The target is a CUB domain-containing protein from Panpulmonata.

Target sequence: MSCTDLWPIALSVFIIVSSPVFCKGKTNGRVIQTLEDEIGAENFTYYKLHRSGALRLELKSLLGDVDIYVSTEVQHPDYSNYDLKSETCGLDVIQIPSTMSRPVYIALFGHPNYLLSKYRLSTLEVEEPALDDYEILVDKYE

Starting nanobody, numbered sequentially along the chain: EVQLVESGGGLVQAGGSLRLSCVASGITIRYDSLAWYRQPPGNERDWVATIGGHGTWYADSVKGRFTVSRDNAKNTLYLQMNSLEPEDTATYYCWDQSRNIWGQGTLVTVSS

Backbone model:
């Protein structure tokens, strides 16, 4: 899916129709980690998520478009090897179930249509007490 | 137009079973991450079950009683609910997480 076409801009009206009215609940969760980085076209960047409990990953494409894939079984997830994914324009959301095993492997993928993309990846605590608030939640790895 | 439409809700006695359906139109859900949530009357929306590319996950409160599945030919997500309890009374919503699209919900009422 490309975010540079007039189609995505025209569909912003449809995005308004499709979901914000019916929020996932009143409590959006507390942001506990935010990081920003850049990624080139067709490149992958990988992170691990160690923290237990229900969490939400929010990936905002500040420039270009970045997709997200996660897996507990595959250390380098991709568009063919994932447990959960999000490939929307602008903002991608992954709700990590509380019963999903840890660590969760996270792959970010730079969309081929953008030579350079910039992103913000936020981890939010969702309605469960945090047991390890001060630990590093998402670690970049090779 | 892209839509998710839930159906199959209704009134059922405790111990009974229901199967909910979530039919997608305007998109193909075959490879999407999909979930069921429920909102009990007067309460916040709670996660129920998730089906991804290669796995399923359940809230502890429904594990063993509910089964999430997908029929790609019918472009439909299912929730099979067995051994229903009054505490399962809620409006059930499907969510395509990959696309961040919610359905409108279907009401399930479990009477004792």
């Amino acid at each position: 899916m490309s975010c540079t076409d007039l189609w995505p801009i025209a569909l912003s009206v449809f995005i308004i129709v499709s979901s914000p009215v019916f929020c996932k609940g009143k409590t959006n969760g507390r942001v506990i980690q935010t990081l920003e980085d850049e990624i080139g076209a067709e490149n992958f960047t990988y992170y691990k998520l160690h923290r237990s409990g229900a969490l939400r990953l929010e990936l905002k494409s500040l420039l270009g478009d970045v997709d997200i894939y996660v897996s507990t079984e595959v250390q380098h997830p991709d568009y063919s090897n994932y447990d959960l994914k999000s490939e929307t324009c602008g903002l991608d959301v992954i709700q990590i179930p509380s019963t999903m095993s840890r660590p969760v492997y996270i792959a970010l993928f730079g969309h081929p249509n953008y030579l350079l993309s910039k992103y913000r990846l936020s981890t939010l605590e969702v309605e469960e007490p945090a047991l390890d608030d001060y630990e590093i939640l998402v670690d970049k790895y090779e | 137009e892209v839509q998710l439409v839930e159906s199959g809700g209704g009134l059922v006695q405790a111990g009974g079973s229901l199967r909910l359906s979530c039919v997608a139109s305007g998109i193909t859900i075959r490879y999407d991450s999909l979930a069921w949530y429920r909102q009990p009357p007067g309460n916040e929306r709670d996660w129920v079950a998730t089906i991804g590319g290669h796995g399923t996950w359940y809230a502890d409160s429904v594990k063993g009683r509910f089964t999430v599945s997908r029929d790609n030919a019918k472009n439909t997500l299912y929730l099979q609910m067995n051994s229903l309890e009054p505490e399962d009374t809620a409006t059930y919503y499907c969510w395509d997480q990959s696309r961040n699209i919610w359905g409108q919900g279907t009401l399930v009422t479990v009477s004792s």

All structures and effects on binding described here are computed predictions, and none comes from a laboratory measurement.

What does S98→T, in the binder's CDR3, do? The design ranks better and becomes the template on which further swaps are made. Like serine, threonine rests against target K85, hydrogen bonds to its backbone, and forms a backbone-to-backbone bond with target E87. The pose shifts, but these unchanged contacts do not explain the gain.

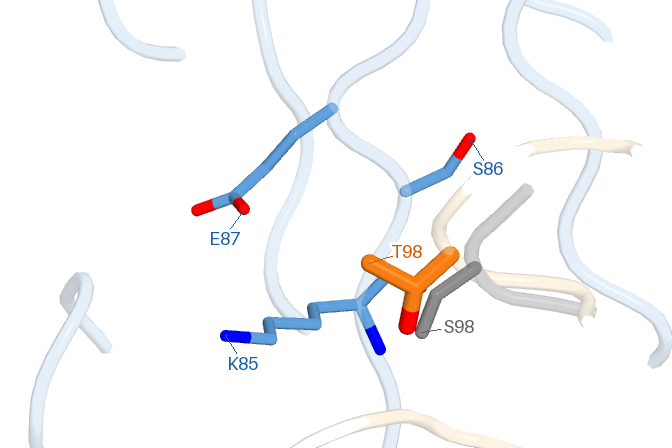
S98→T beside target K85, S86 and E87, with the old side chain gray, the new one orange and the target's residues blue. Only one of the repeated predictions is pictured each time, with dashes for its possible hydrogen bonds; the description keeps to bonds found in a majority of the models.

How does Q97→H fare, next door in CDR3? It ranks far worse. Glutamine lies against target I94 and hydrogen bonds to the backbone of target Q95. Histidine keeps both interactions, adds packing with target L84 and Q95, and bonds to the target's K85 backbone. Its rigid ring may fit awkwardly, but the contacts alone would not suggest a loss.

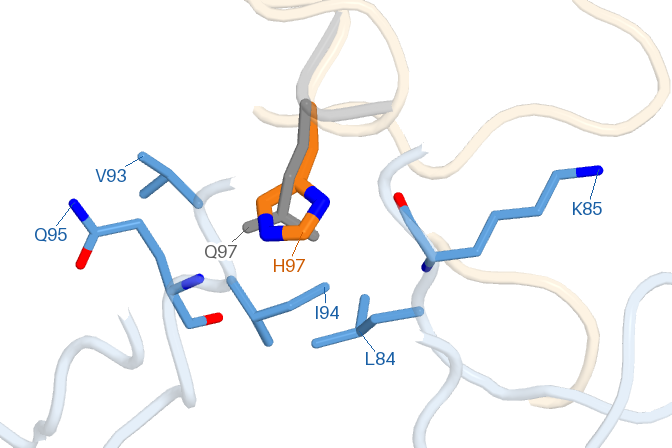
Q97→H near target L84, K85, I94 and Q95, with the old binder laid onto the new pose.

What happens with S33→T, in CDR1? This design ranks worse. Both residues touch target L84 and hydrogen bond to the backbone of target K85, so no lost contact accounts for the result. Possibly the extra methyl crowds a position close to the target strand.

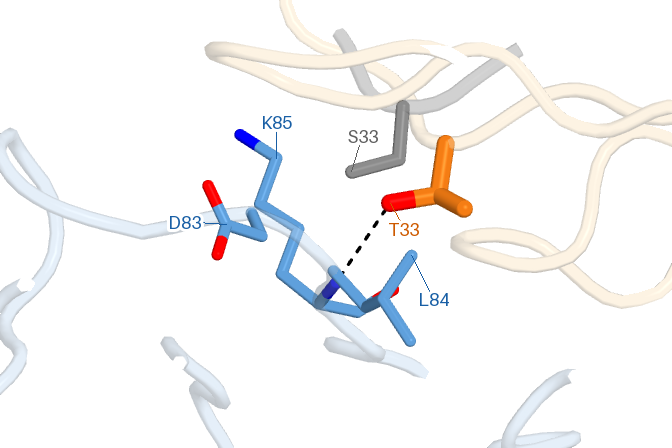
S33→T beside target D83, L84 and K85.

And a methyl added in CDR2, through G52→A? The swap ranks far worse. Glycine only grazes target D83 and L84, yet with alanine the binder cannot be placed reliably. There may be no room for a side chain, or the loop may need a backbone shape that glycine adopts most easily.

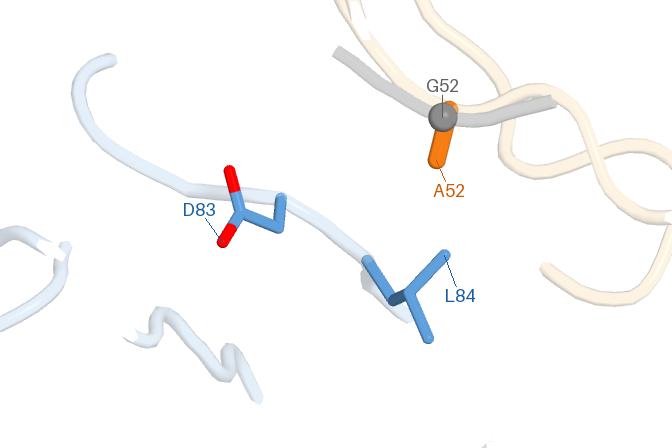
G52→A laid onto the template's pose, by target D83 and L84.

What does methionine bring to CDR3 in Q97→M? It ranks better and joins T98 in the template. The hydrogen bond to the target's Q95 backbone goes, while the side chain now lies against target L84 as well as I94. Elsewhere, binder R45 gains contact with target C23. A flexible, nonpolar chain plausibly suits the leucine and isoleucine better than a polar amide or ring does.

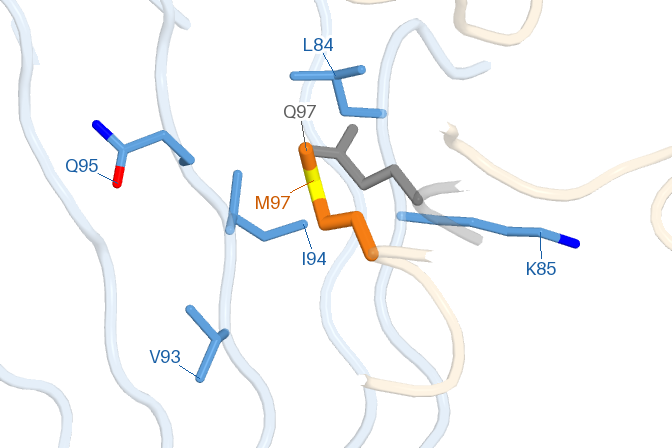
Q97→M among target L84, K85, V93, I94 and Q95.

Where does the CDR1 swap S33→V land? It ranks far worse, and no dependable complex is predicted. Valine has no hydroxyl with which to reproduce serine's bond to the target's K85 backbone. It also branches close to the main chain, as threonine does, so it may combine crowding with a lost bond.

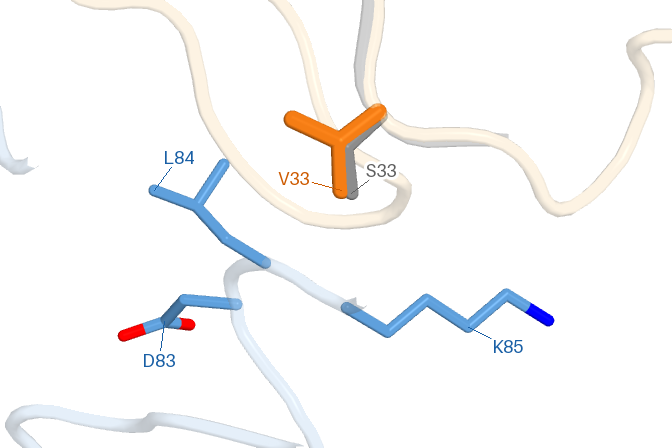
S33→V overlaid on the template's pose, near target D83, L84 and K85.

How about an amide there, S33→N? The design ranks about the same, and the template keeps serine. Asparagine preserves the contact with target L84 and the bond to the K85 backbone, but the pose moves. Binder T50 gains contact with target P97, and binder H54 with target Y82 and D83. Meanwhile, binder Y31 loses its backbone bonds to target Y82 and K85, and binder R45 leaves target C23. These changes may roughly cancel.

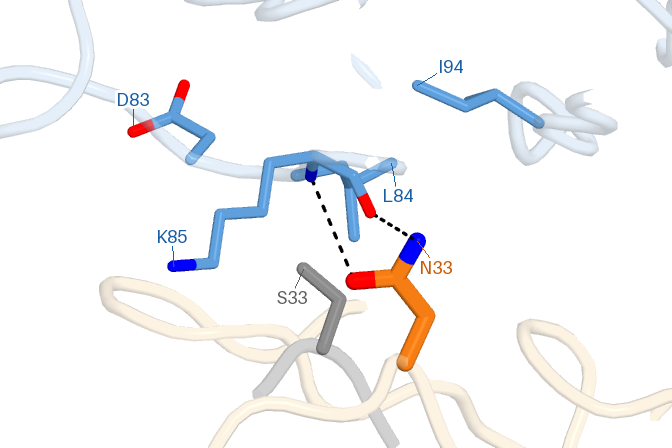
S33→N with target D83, L84, K85 and I94.

What follows when M97→I trades one nonpolar CDR3 residue for another? The result ranks far worse. Methionine spans target L84 and I94, whereas isoleucine leaves the binder's placement uncertain. Shape seems to matter along with hydrophobicity, since a shorter, branched chain may be unable to follow methionine's path.

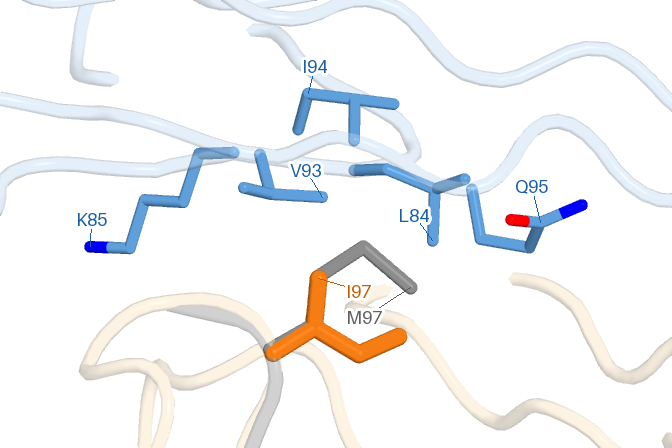
M97→I laid onto the template's pose, near target L84, I94 and Q95.

How does a long, charged side chain do in CDR1, with S33→R? It ranks far worse, with no trustworthy docked arrangement. Arginine is probably too large for the spot where serine meets target L84 and K85. So far, only compact polar residues without a branch at the first side-chain carbon hold their own here.

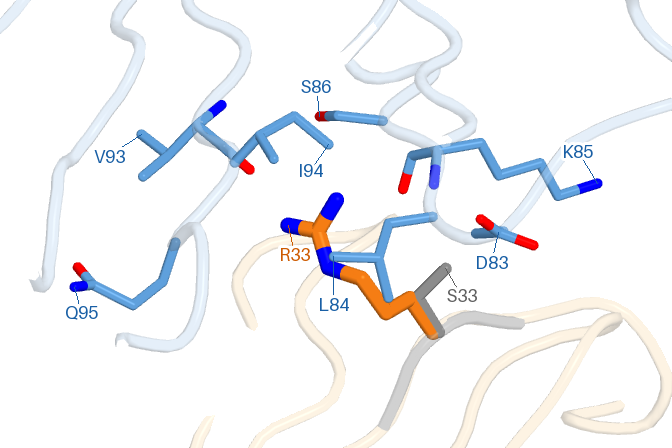
S33→R on the template's pose, with target D83 to S86 and V93 to Q95.

What comes of G52→S, a small polar swap in CDR2? This design ranks far worse. Glycine's faint contact with target D83 and L84 gives way to an unreliable prediction of the complex. A hydroxyl evidently does not make up for whatever alanine disturbs.

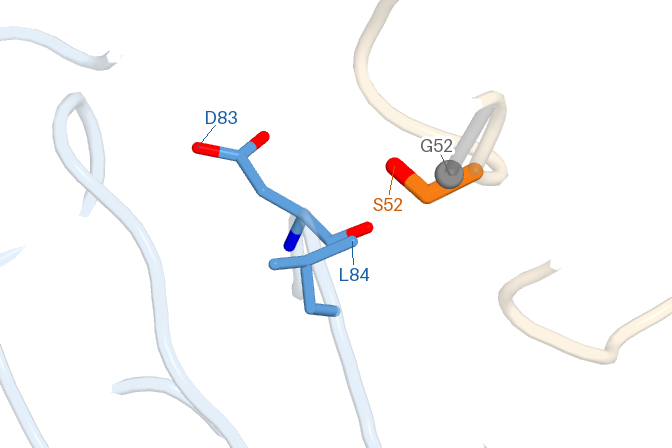
G52→S superimposed on the template's pose, beside target D83 and L84.

Suppose the same position takes an aromatic ring, G52→Y? It ranks far worse, and the binder finds no convincing placement. Tyrosine could in principle cover more of the target around D83 and L84, but it probably meets the same limit on space or loop shape as the smaller residues.

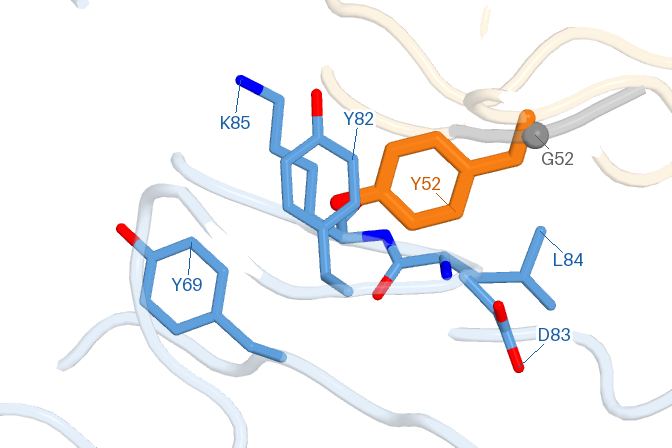
G52→Y on the template's pose, among target Y69, Y82, D83, L84 and K85.

What if G52→P constrains the CDR2 backbone? The design ranks far worse, again without a reliable pose. Proline both adds bulk and restricts backbone angles. With four such different replacements faring alike, the likely requirement is glycine itself, however little it touches the target.

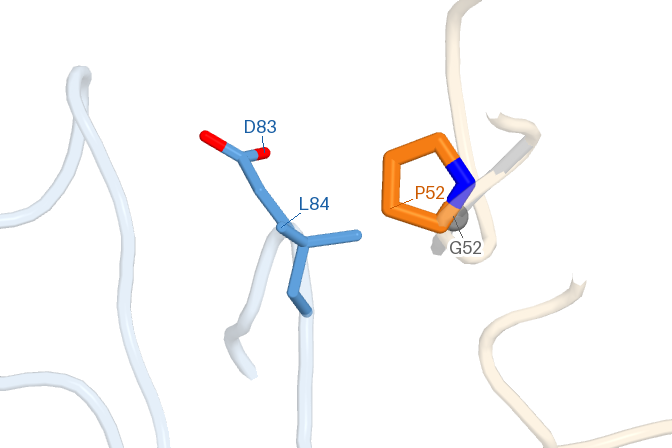
G52→P laid onto the template's pose, next to target D83 and L84.

How does T50→Y, at the start of CDR2, compare with the template? It ranks far worse. Threonine only brushes target L84 and P97, and with tyrosine the complex is too uncertain for contacts to be read. A light contact need not mean that there is space for a large ring.

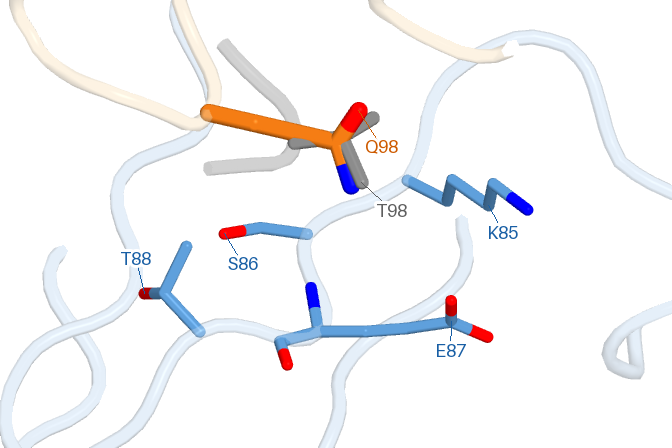
T50→Y overlaid on the template's pose, near target D83, L84 and P97.

What does a longer polar chain do in CDR3, as in T98→Q? The swap ranks far worse. Glutamine lies against target K85 and S86 but loses threonine's hydrogen bonds to the K85 and E87 backbones. Binder Y31 also loses its bonds to target Y82 and K85, and binder S33 its packing with target L84, although binder T50 gains contact with target P97. The longer chain may hold its polar group too far out, unsettling CDR1 as well.

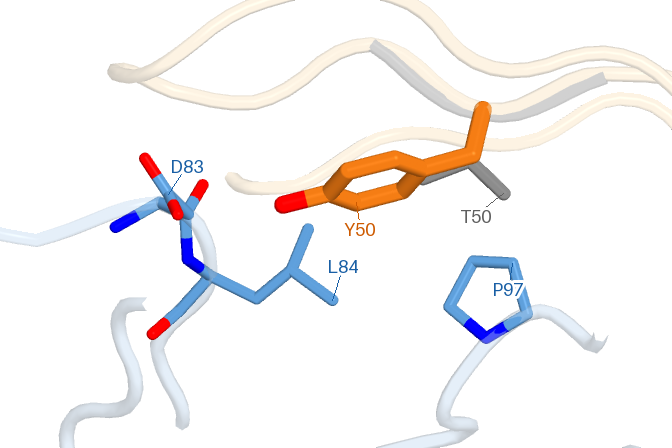
T98→Q beside target K85, S86, E87 and T88.

And T98→V, which exchanges that hydroxyl for a methyl? It ranks far worse. Valine still touches target K85, but both hydrogen bonds at this position disappear, as does the one from binder Y31 to target K85. Because valine and threonine are so alike in shape, this points to the hydroxyl, shared with serine, as the important feature.

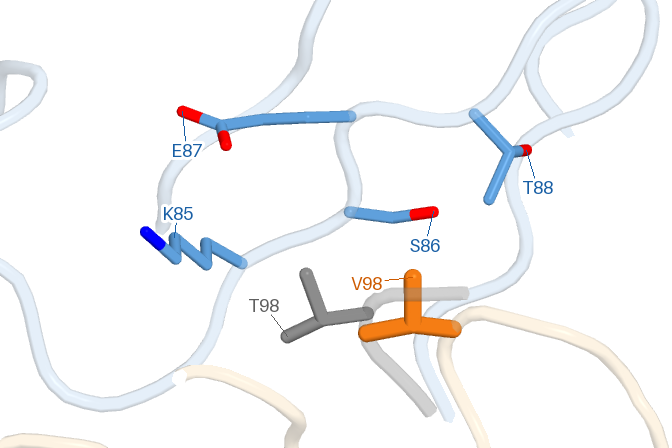
T98→V with target K85, S86, E87 and T88.

What is the effect of a smaller aromatic in CDR2, W57→F? The design ranks far worse. Tryptophan spreads across target D83, L84, P97 and M100, while phenylalanine yields no dependable pose. A single ring may be too small to bridge this largely nonpolar patch.

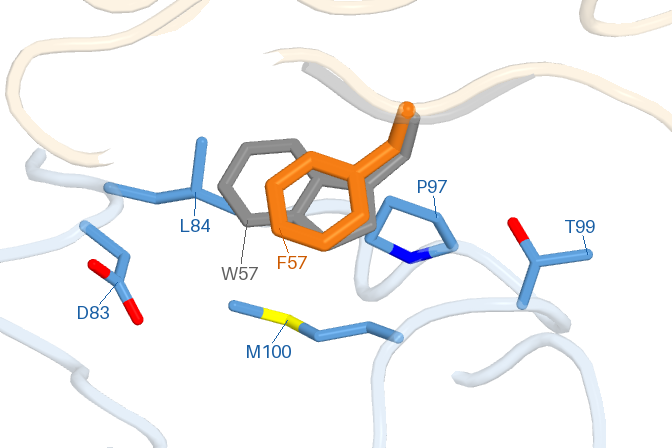
W57→F on the template's pose, near target D83, L84, P97 and M100.

How does the other glycine of this CDR2 pair respond to G53→K? The design ranks far better and becomes the template. Lysine keeps glycine's backbone-to-backbone bond with target D83, and adds packing against target Y82 and a hydrogen bond to the backbone of target S80. Its hydrocarbon stem suits an aromatic neighbor, and its amino tip suits a backbone carbonyl. These gains appear to outweigh the loss of binder Y31's bond to target K85 and binder R45's contact with target C23.

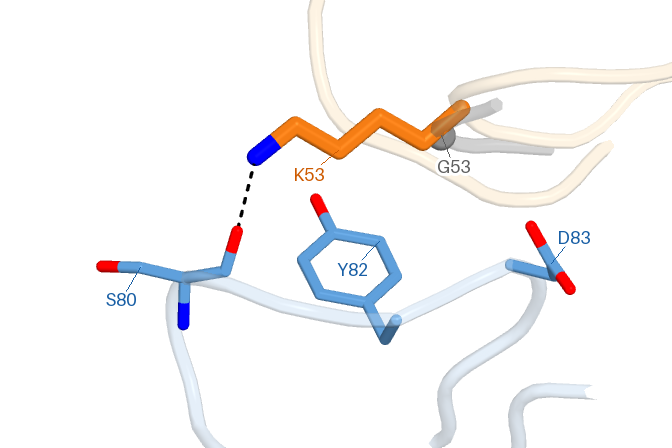
G53→K beside target S80, Y82 and D83.

What does H54→L change, one step along CDR2? It ranks about level, so histidine stays. Histidine only skims target Y82 and D83, and leucine makes no consistent contact with the target, suggesting that this side chain contributes little.

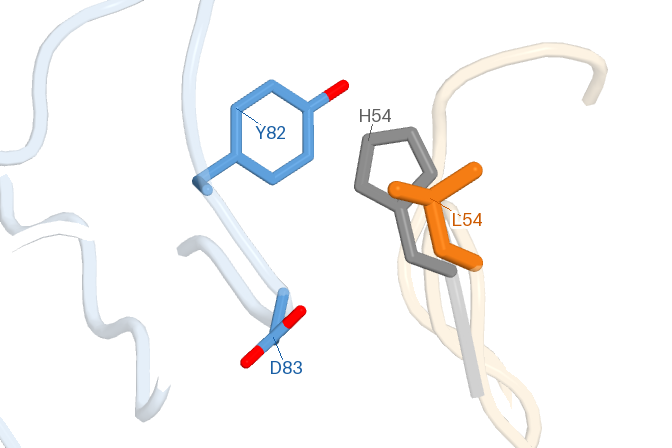
H54→L near target Y82 and D83.

The best design overall carries G53→K/Q97→M/S98→T. It ranks far better than the starting nanobody, and its interface is predicted with confidence.

Its sequence: EVQLVESGGGLVQAGGSLRLSCVASGITIRYDSLAWYRQPPGNERDWVATIGKHGTWYADSVKGRFTVSRDNAKNTLYLQMNSLEPEDTATYYCWDMTRNIWGQGTLVTVSS

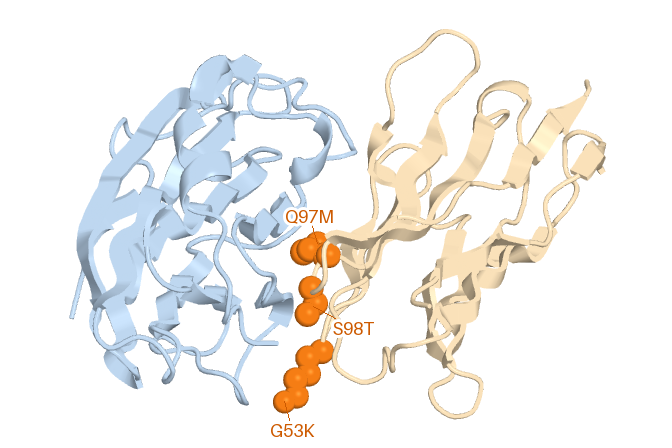
The whole final complex, with the target pale blue, the binder pale orange and the side chains that differ from the start as orange spheres.

What, then, does this target want from a binder? The predictions favor hydrogen bonds to its backbone from S80 to E87. Binder K53 supplies a long chain that lies against target Y82 and reaches S80. A compact polar residue at binder position 33, serine or asparagine, bonds to target K85, as does a short hydroxyl side chain at binder position 98, preferably threonine.

They also favor covering the nearby nonpolar surface, with flexible binder M97 over target L84 and I94, and broad binder W57 over target L84, P97 and M100. Binder Y31, E44, W47, Y58 and W95 add contacts, though no swap tests them.

Within the binder, the predictions argue against replacing G52, putting tyrosine at 50, shrinking W57, removing the hydroxyl at 98, using histidine or isoleucine at 97, and using threonine, valine or arginine at 33.